# Reshaping a nanobody against HesB

The target is the Fe-S cluster assembly protein HesB from Actinomycetes, possibly one domain of it: MLVLTQAAAEVVKSVTSAPQLPQAAGLRISSSVAGPEDASSLQVEAVPGPDAEDQVLEAAGARVFVAPQAARYLDDKILDAQVDETGNARFSLGVQEPGEV

The binder starts as this nanobody: QLQLVESGGGLVQAGGSMRLSCAASGSISNAIDGWHRQAPGKQRELVAAIPSDYTQYDDSVKGRFTISRDNTKNTVYLQMNSLKVEDTAVYYCARLDFSGLRVSNYWGQGTQVTVSS

In silico complex, binder last:
Amino acid sequence: MLVLTQAAAEVVKSVTSAPQLPQAAGLRISSSVAGPEDASSLQVEAVPGPDAEDQVLEAAGARVFVAPQAARYLDDKILDAQVDETGNARFSLGVQEPGEV
Amino acid sequence: QLQLVESGGGLVQAGGSMRLSCAASGSISNAIDGWHRQAPGKQRELVAAIPSDYTQYDDSVKGRFTISRDNTKNTVYLQMNSLKVEDTAVYYCARLDFSGLRVSNYWGQGTQVTVSS
């Protein structure tokens, strides 16, 4: 299951609570290809709600919707985010570390 | 880098109409556009937005203002009818742009709208 860092959760909340969006909005993560093997085909978008087949994640008040094409790839990932000086954001993906170490 | 430039503002009498334009320079990708306003001594507030394929308005402007977008001209419009003195403000266009894993927020410089009684 995709996990969010605190920084990513904050950015998701900021983007999806923009006044241009309804209260049920979330960040949708999708892929331009079926079964991606890296992050290069992934894209994010704020949407008013999930599609019917999306996986719905809620963490720390952040809503994230995972499109079916991206779900398997993201299952072992950590979503992180950085915000620059102009307030623009970039998401990045890392791999979850096994908990036994 | 994307720039947003507002135009069309000015002085108008109450009950009048005015059309604001927001031209974007540079490439357009998937974006959410909106108009905001800031009256003297008040906080900036959303006026109208186009999130995806539908429109959203603040209750104070419903039925009087119409937001629209022309993708061939890279331009967003705000048609303002039945203007009131309370609509006096600096109007800003804004764009929330999504590209891959990046999110960018752009604002114009603002255009003054003054409604006289």
């Amino acid at each position: 299951m995709l996990v969010l860092t605190q920084a990513a959760a904050e950015v998701v909340k900021s983007v999806t609570s923009a006044p241009q969006l309804p209260q049920a909005a979330g960040l949708r993560i999708s892929s331009s290809v079926a079964g991606p093997e890296d992050a290069s085909s992934l894209q994010v978008e704020a949407v008013p709600g999930p599609d019917a087949e999306d996986q719905v994640l809620e963490a720390a008040g952040a809503r994230v919707f995972v499109a079916p094409q991206a779900a398997r790839y993201l299952d072992d990932k950590i979503l992180d985010a950085q915000v620059d000086e102009t307030g623009n954001a970039r998401f990045s993906l890392g791999v979850q570390e096994p908990g036994e170490v | 880098q994307l720039q947003l430039v507002e135009s069309g503002g000015g002085l108008v009498q109450a009950g009048g109409s005015m059309r604001l334009s927001c031209a974007a320079s540079g490439s357009i990708s998937n974006a959410i556009d909106g108009w905001h306003r800031q009256a003297p001594g008040k906080q900036r507030e959303l006026v109208a937005a186009i999130p995806s394929d539908y429109t959203q308005y603040d209750d104070s402007v419903k039925g009087r203002f119409t937001i629209s977008r022309d993708n061939t001209k890279n331009t967003v419009y705000l048609q303002m009818n039945s203007l009131k003195v309370e609509d006096t403000a600096v109007y800003y266009c804004a764009r929330l742009d999504f590209s891959g894993l990046r999110v960018s927020n752009y604002w114009g410089q603002g255009t003054q709208v003054t409604v006289s009684s």

The site spans target helix residues V11 and V15, strand residues L27, L42–V47 and N88–F91, and loop residues A18, Q20–P22, A39 and P48. Numbering is sequential along each chain, not by antibody convention.

All structures and binding changes here are a computational model's predictions, not measurements. Each variant is built from the best design so far, called the template, and compared with it.

## I32L and V103I

Q: What happens with I32L in CDR1 and V103I in CDR3?

A: The pair is expected to help and enters the template. The starting nanobody has no reliable placement. Now I103 rests against target V15 and F91 and forms a backbone hydrogen bond with A89, while L32 grazes target Q20, L21 and A46. Neither replacement can be credited alone.

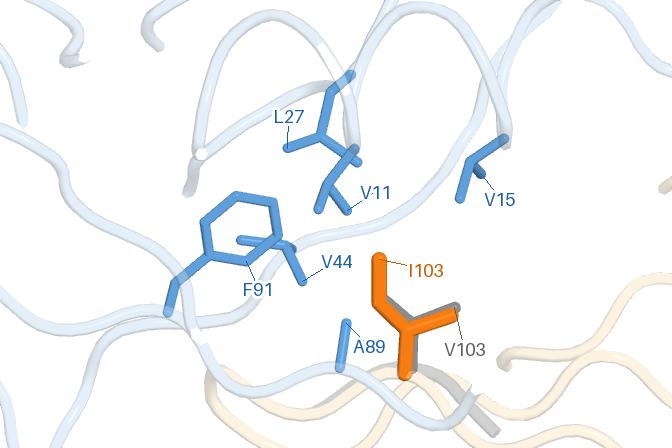
V103I amid target V15, A89 and F91, with the old side chain gray, the new one orange and target residues blue. Each close-up shows one of several predicted models, with close polar atoms joined by dashes; the description keeps to bonds found in a majority of the models.

## A49N and F98W

Q: How do A49N in CDR2 and F98W in CDR3 fare?

A: They are inferior by the score. In the template, A49 meets target Q20, and F98 lies against target V15 and V44–A46. The variant cannot be placed reliably, perhaps because one of the larger side chains crowds its neighbours.

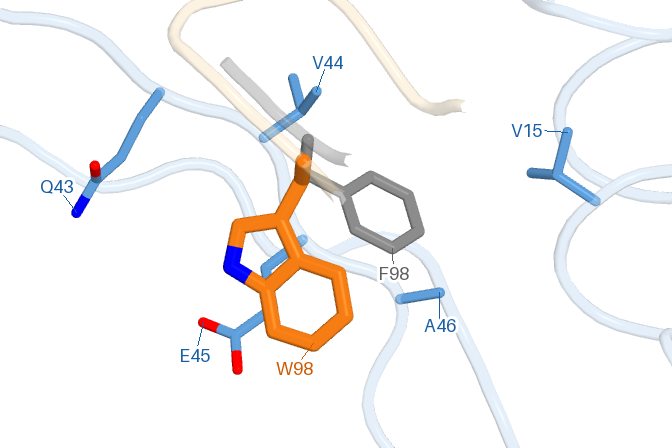
F98W beside target V15 and Q43–A46.

## A49H

Q: What does A49H do alone?

A: It is expected to hurt. Alanine fits against target Q20, whereas histidine leaves the pose uncertain. Both replacements tried here add bulk and polarity, suggesting that this template has little room for them.

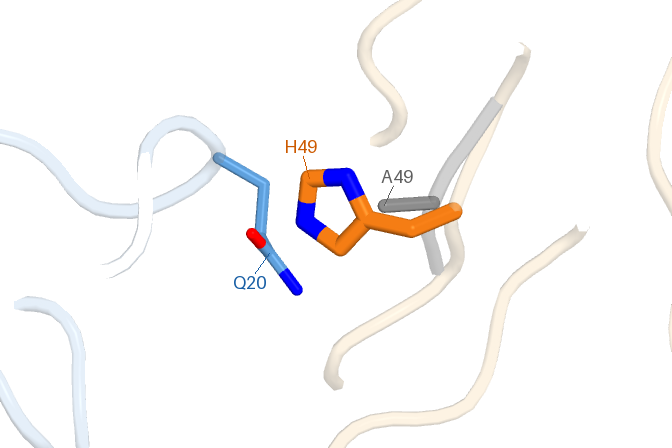
A49H near target Q20, with the variant overlaid on the template's pose.

## S104T

Q: How does S104T in CDR3 compare?

A: The variant is inferior by the score. S104 only brushes target N88, yet with threonine no dependable pose emerges. So light a contact does not explain the result.

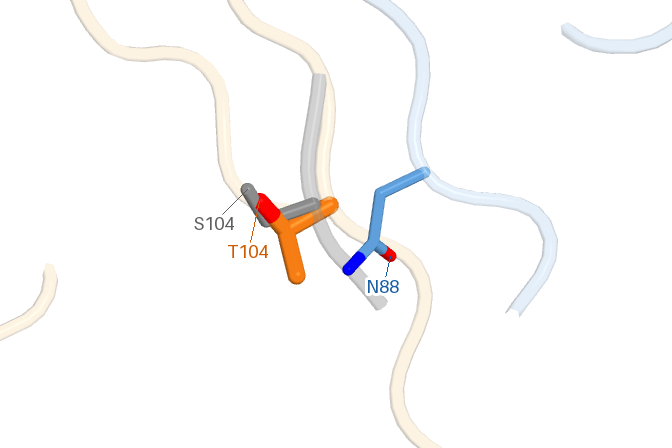
S104T next to target N88.

## S29I and R102T

Q: What follows from S29I in CDR1 with R102T in CDR3?

A: Together they are expected to hurt. S29 has no lasting target contact, while R102 lies against target R90 despite their shared positive charge. The pose becomes uncertain, possibly because threonine is too short to keep that packing, though S29I could also be responsible.

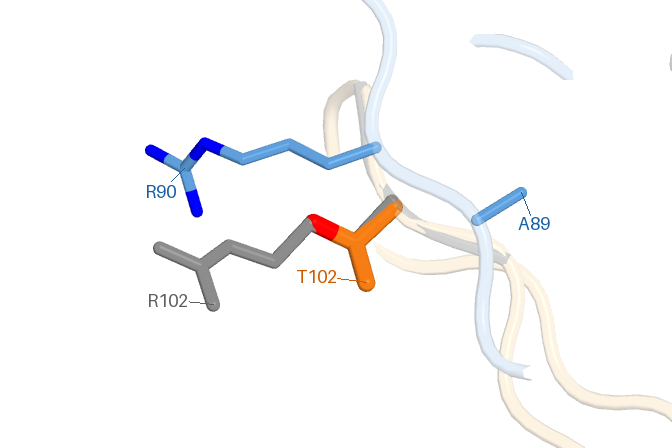
R102T beside target A89 and R90.

## S99T and S104N

Q: What about S99T and S104N, both in CDR3?

A: By the score, this pair is inferior. T99 loses serine's faint contact with target Q43, while N104 sits more fully against target N88 than serine does. Added contact alone does not make a better design.

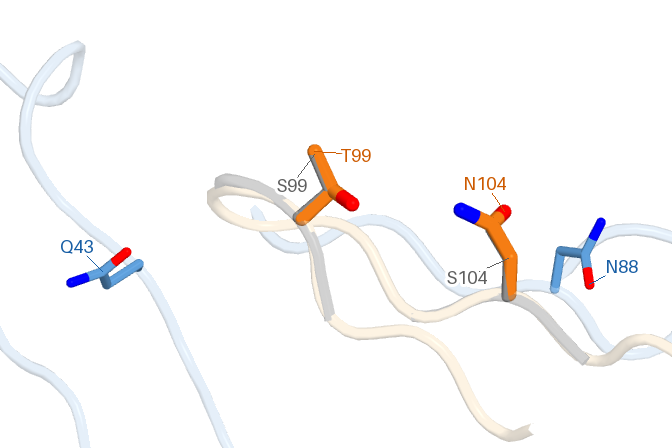
S99T and S104N with target Q43 and N88.

## Q56G

Q: What is the effect of Q56G in CDR2?

A: It is superior by the score and is carried forward. Glycine gives up most of glutamine's contact with target Q20, which now hydrogen-bonds to binder D58 and the backbone of binder L46. Binder P51 also meets target L21, while A49 leaves target Q20 and F98 leaves target V15. Removing the side chain may let this target loop settle differently.

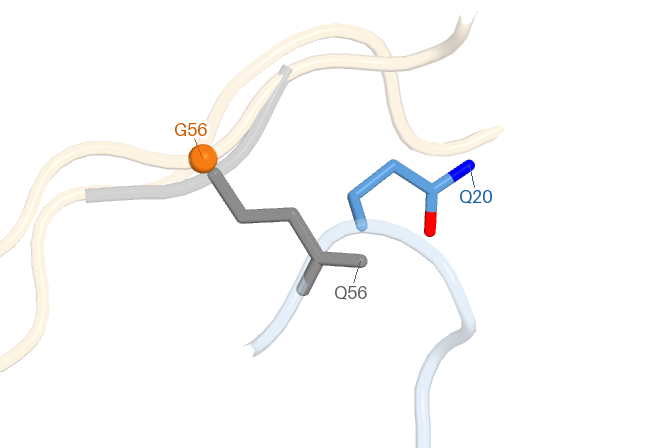
Q56G near target Q20, with the two binders overlaid.

## Y57F and I103F

Q: Where do Y57F in CDR2 and I103F in CDR3 lead?

A: They are expected to hurt greatly. Y57 only skims target Q20, whereas I103 nestles against target V15 and F91. The variant has no reliable placement. A rigid ring may overfill the space at 103, but the lost tyrosine hydroxyl could matter too.

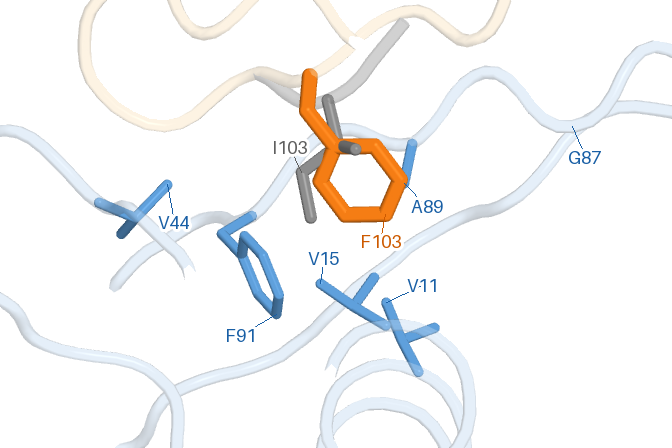
I103F among target V11, V15, V44, A89 and F91.

## L32I

Q: What if L32I restores the original CDR1 residue?

A: The reversal is inferior by the score. Leucine lightly touches target V15 and A46, but isoleucine reaches only A46. Binder L46 gains contact with target P19, while both L46 and D58 lose their hydrogen bonds to target Q20. Leucine's shape may support those bonds indirectly.

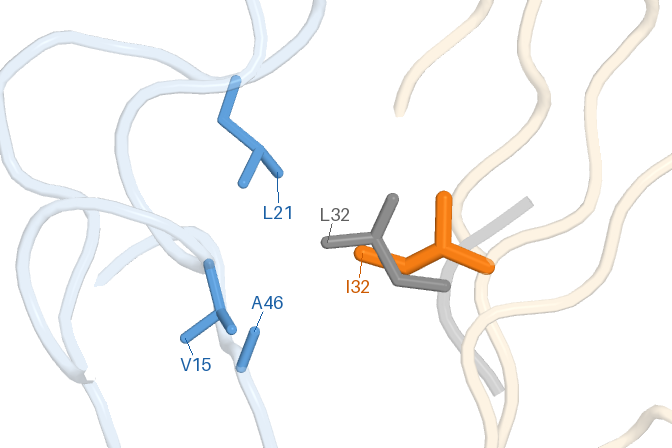
L32I with target V15, L21 and A46.

## L101S

Q: How does the design respond to L101S in CDR3?

A: It becomes far inferior by the score. L101 presses against target L42 and F91 and pairs its backbone with that of F91. Serine leaves the pose unresolved, plausibly because a small polar group cannot cover this hydrophobic patch.

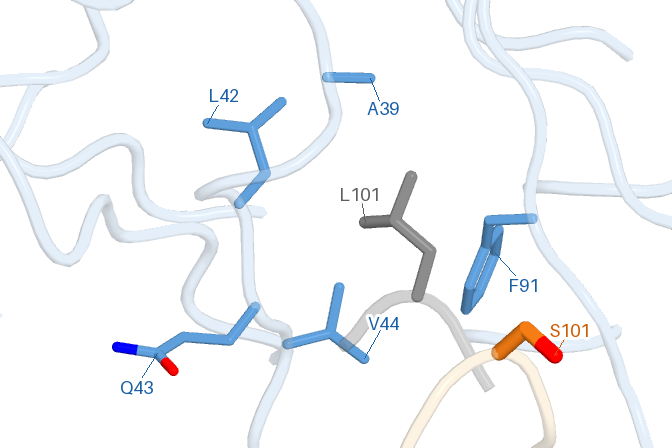
L101S overlaid on the template's pose, near target L42 and F91.

## G56P and L101R

Q: What comes of combining G56P in CDR2 with L101R?

A: This is expected to hurt badly, and no trustworthy pose remains. Arginine brings charge to leucine's place beside target L42 and F91, while proline restricts the backbone near target Q20. Either could be at fault.

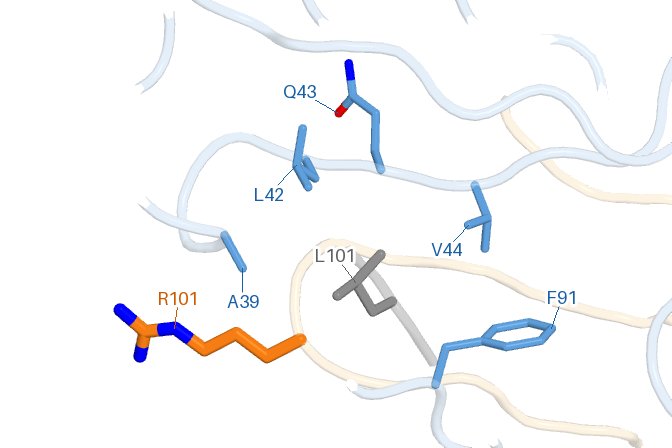
L101R overlaid on the template's pose, beside target L42, V44 and F91.

## L101H

Q: And L101H by itself?

A: It is far inferior by the score, with an uncertain pose. Histidine offers more bulk than serine but is still polar, suggesting that target L42 and F91 favor leucine's hydrophobicity and shape.

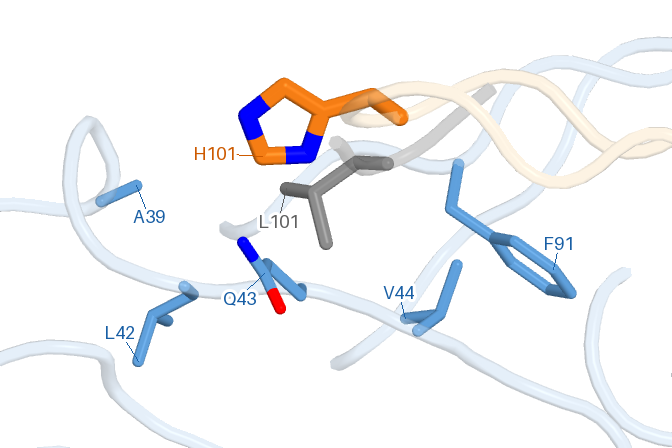
L101H near target L42, V44 and F91.

## L32Y and I103L

Q: How do L32Y in CDR1 and I103L in CDR3 perform?

A: The combination is expected to hurt. L103 keeps isoleucine's contacts with target V15, A89 and F91. Y32 still grazes target V15 but trades A46 for L21. These small differences do not explain the decline.

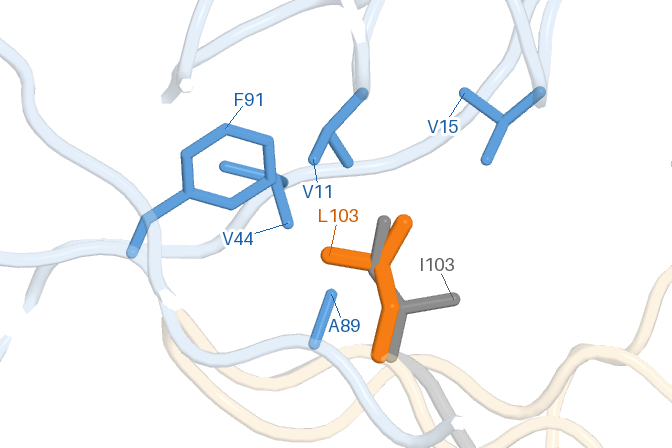
I103L among target V15, A89 and F91.

## R102E

Q: What does reversing a CDR3 charge with R102E do?

A: It makes the variant inferior by the score. Glutamate keeps the packing against target R90 and adds a salt bridge, but binder D58 loses its hydrogen bond to target Q20. The local attraction may not repay changes elsewhere.

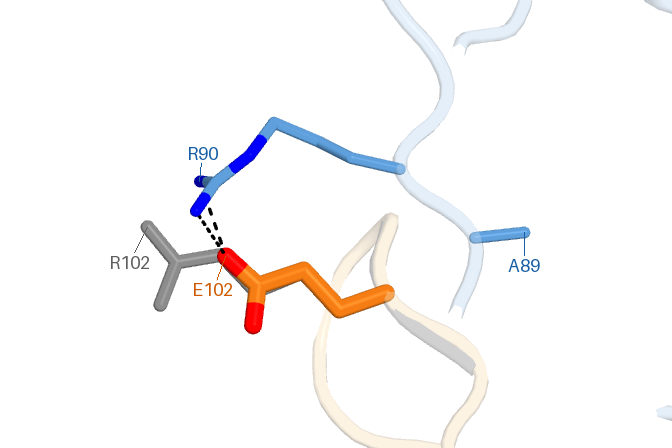
R102E alongside target A89 and R90.

## R102K

Q: What if R102K keeps the positive charge?

A: The score is essentially unchanged, and the template retains arginine. Lysine stays near target R90 without arginine's packing, so neither that packing nor the nearby like charge appears decisive.

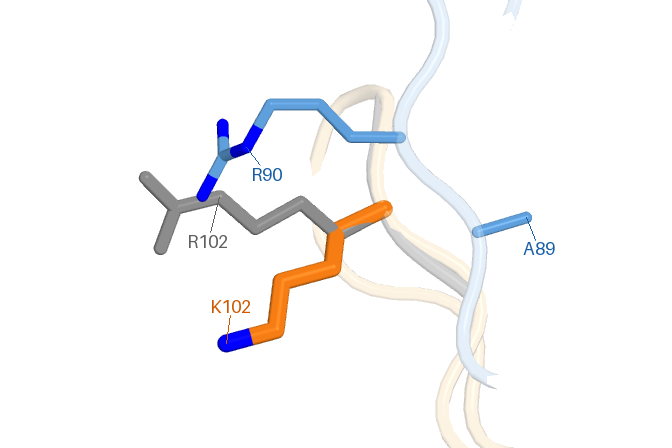
R102K alongside target A89 and R90.

## P51L

Q: What results from P51L in CDR2?

A: It is expected to help greatly and joins the template. Proline contacts target L21, whereas leucine lies across target A46, V47 and P48, a nonpolar surface that probably suits its longer reach. Binder L32 now meets target L21, Y54 hydrogen-bonds to the backbone of target Q20, and F98 regains target V15 as I103 loses it.

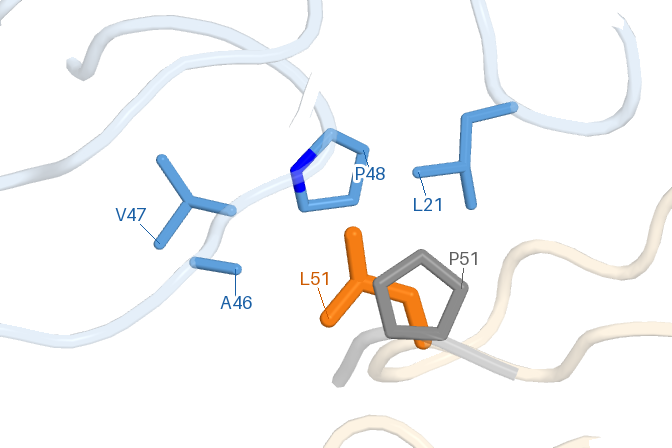
P51L with target L21 and A46–P48.

## L51W

Q: How does L51W compare at the same position?

A: By the score, it is far inferior. Tryptophan keeps target V47 and P48 but loses A46, and binder S52 and Y54 both come away from target P48. The broad ring may prop CDR2 off the surface.

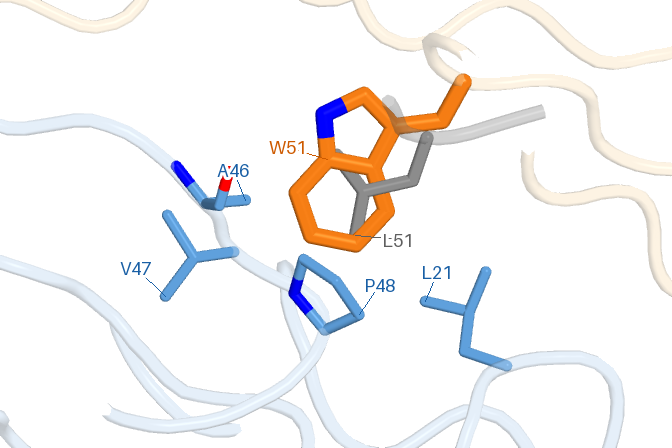
L51W with target L21 and A46–P48.

## S99G

Q: What does S99G in CDR3 change?

A: It is expected to make little difference, so serine stays. S99 has no persistent target contact and glycine merely brushes target Q43, suggesting that this side chain contributes little.

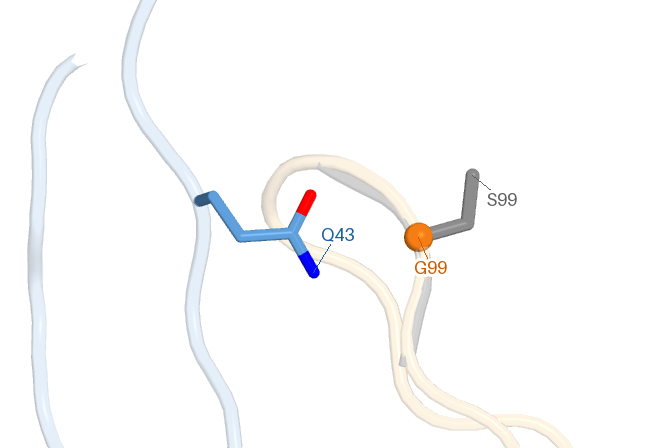
S99G near target Q43.

## The resulting design

The best design carries I32L, P51L, Q56G and V103I: QLQLVESGGGLVQAGGSMRLSCAASGSISNALDGWHRQAPGKQRELVAAILSDYTGYDDSVKGRFTISRDNTKNTVYLQMNSLKVEDTAVYYCARLDFSGLRISNYWGQGTQVTVSS

It is far superior to the start by the score, and its interface is predicted with confidence.

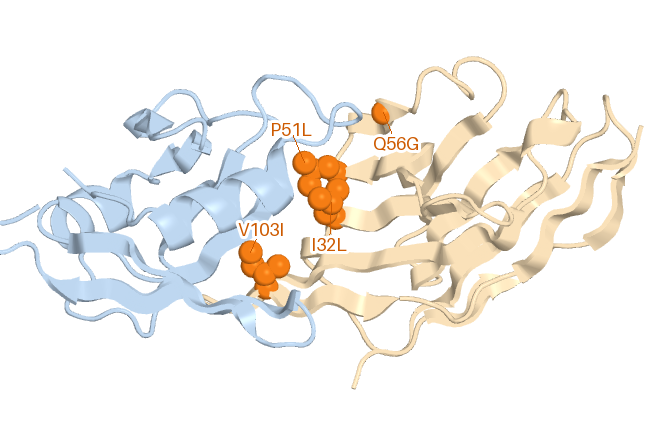
The whole complex, with the target pale blue, the binder pale orange and side chains that differ from the start as orange spheres.

## What HesB wants from a binder

The predictions favor a CDR3 that pairs its backbone with the target's strands: binder G100, L101 and I103 bond to target V44, F91 and A89, respectively. Hydrophobic side chains accompany these bonds, with L96 and F98 on target V15, L101 on target L42 and F91, and I103 on target F91.

Elsewhere, they favor leucine at binder position 51 against target A46–P48, leucine at 32 against target L21, and glycine at 56. Binder Y54 covers target L21, P22 and P48, and both Y54 and framework L46 hydrogen-bond to target Q20.

They disfavor polar residues at binder position 101, tryptophan at 51, histidine at 49, threonine at 104 and glutamate at 102, despite its salt bridge. Larger aromatic groups at 32, 98 and 103 also look unpromising, although each appears only alongside another replacement.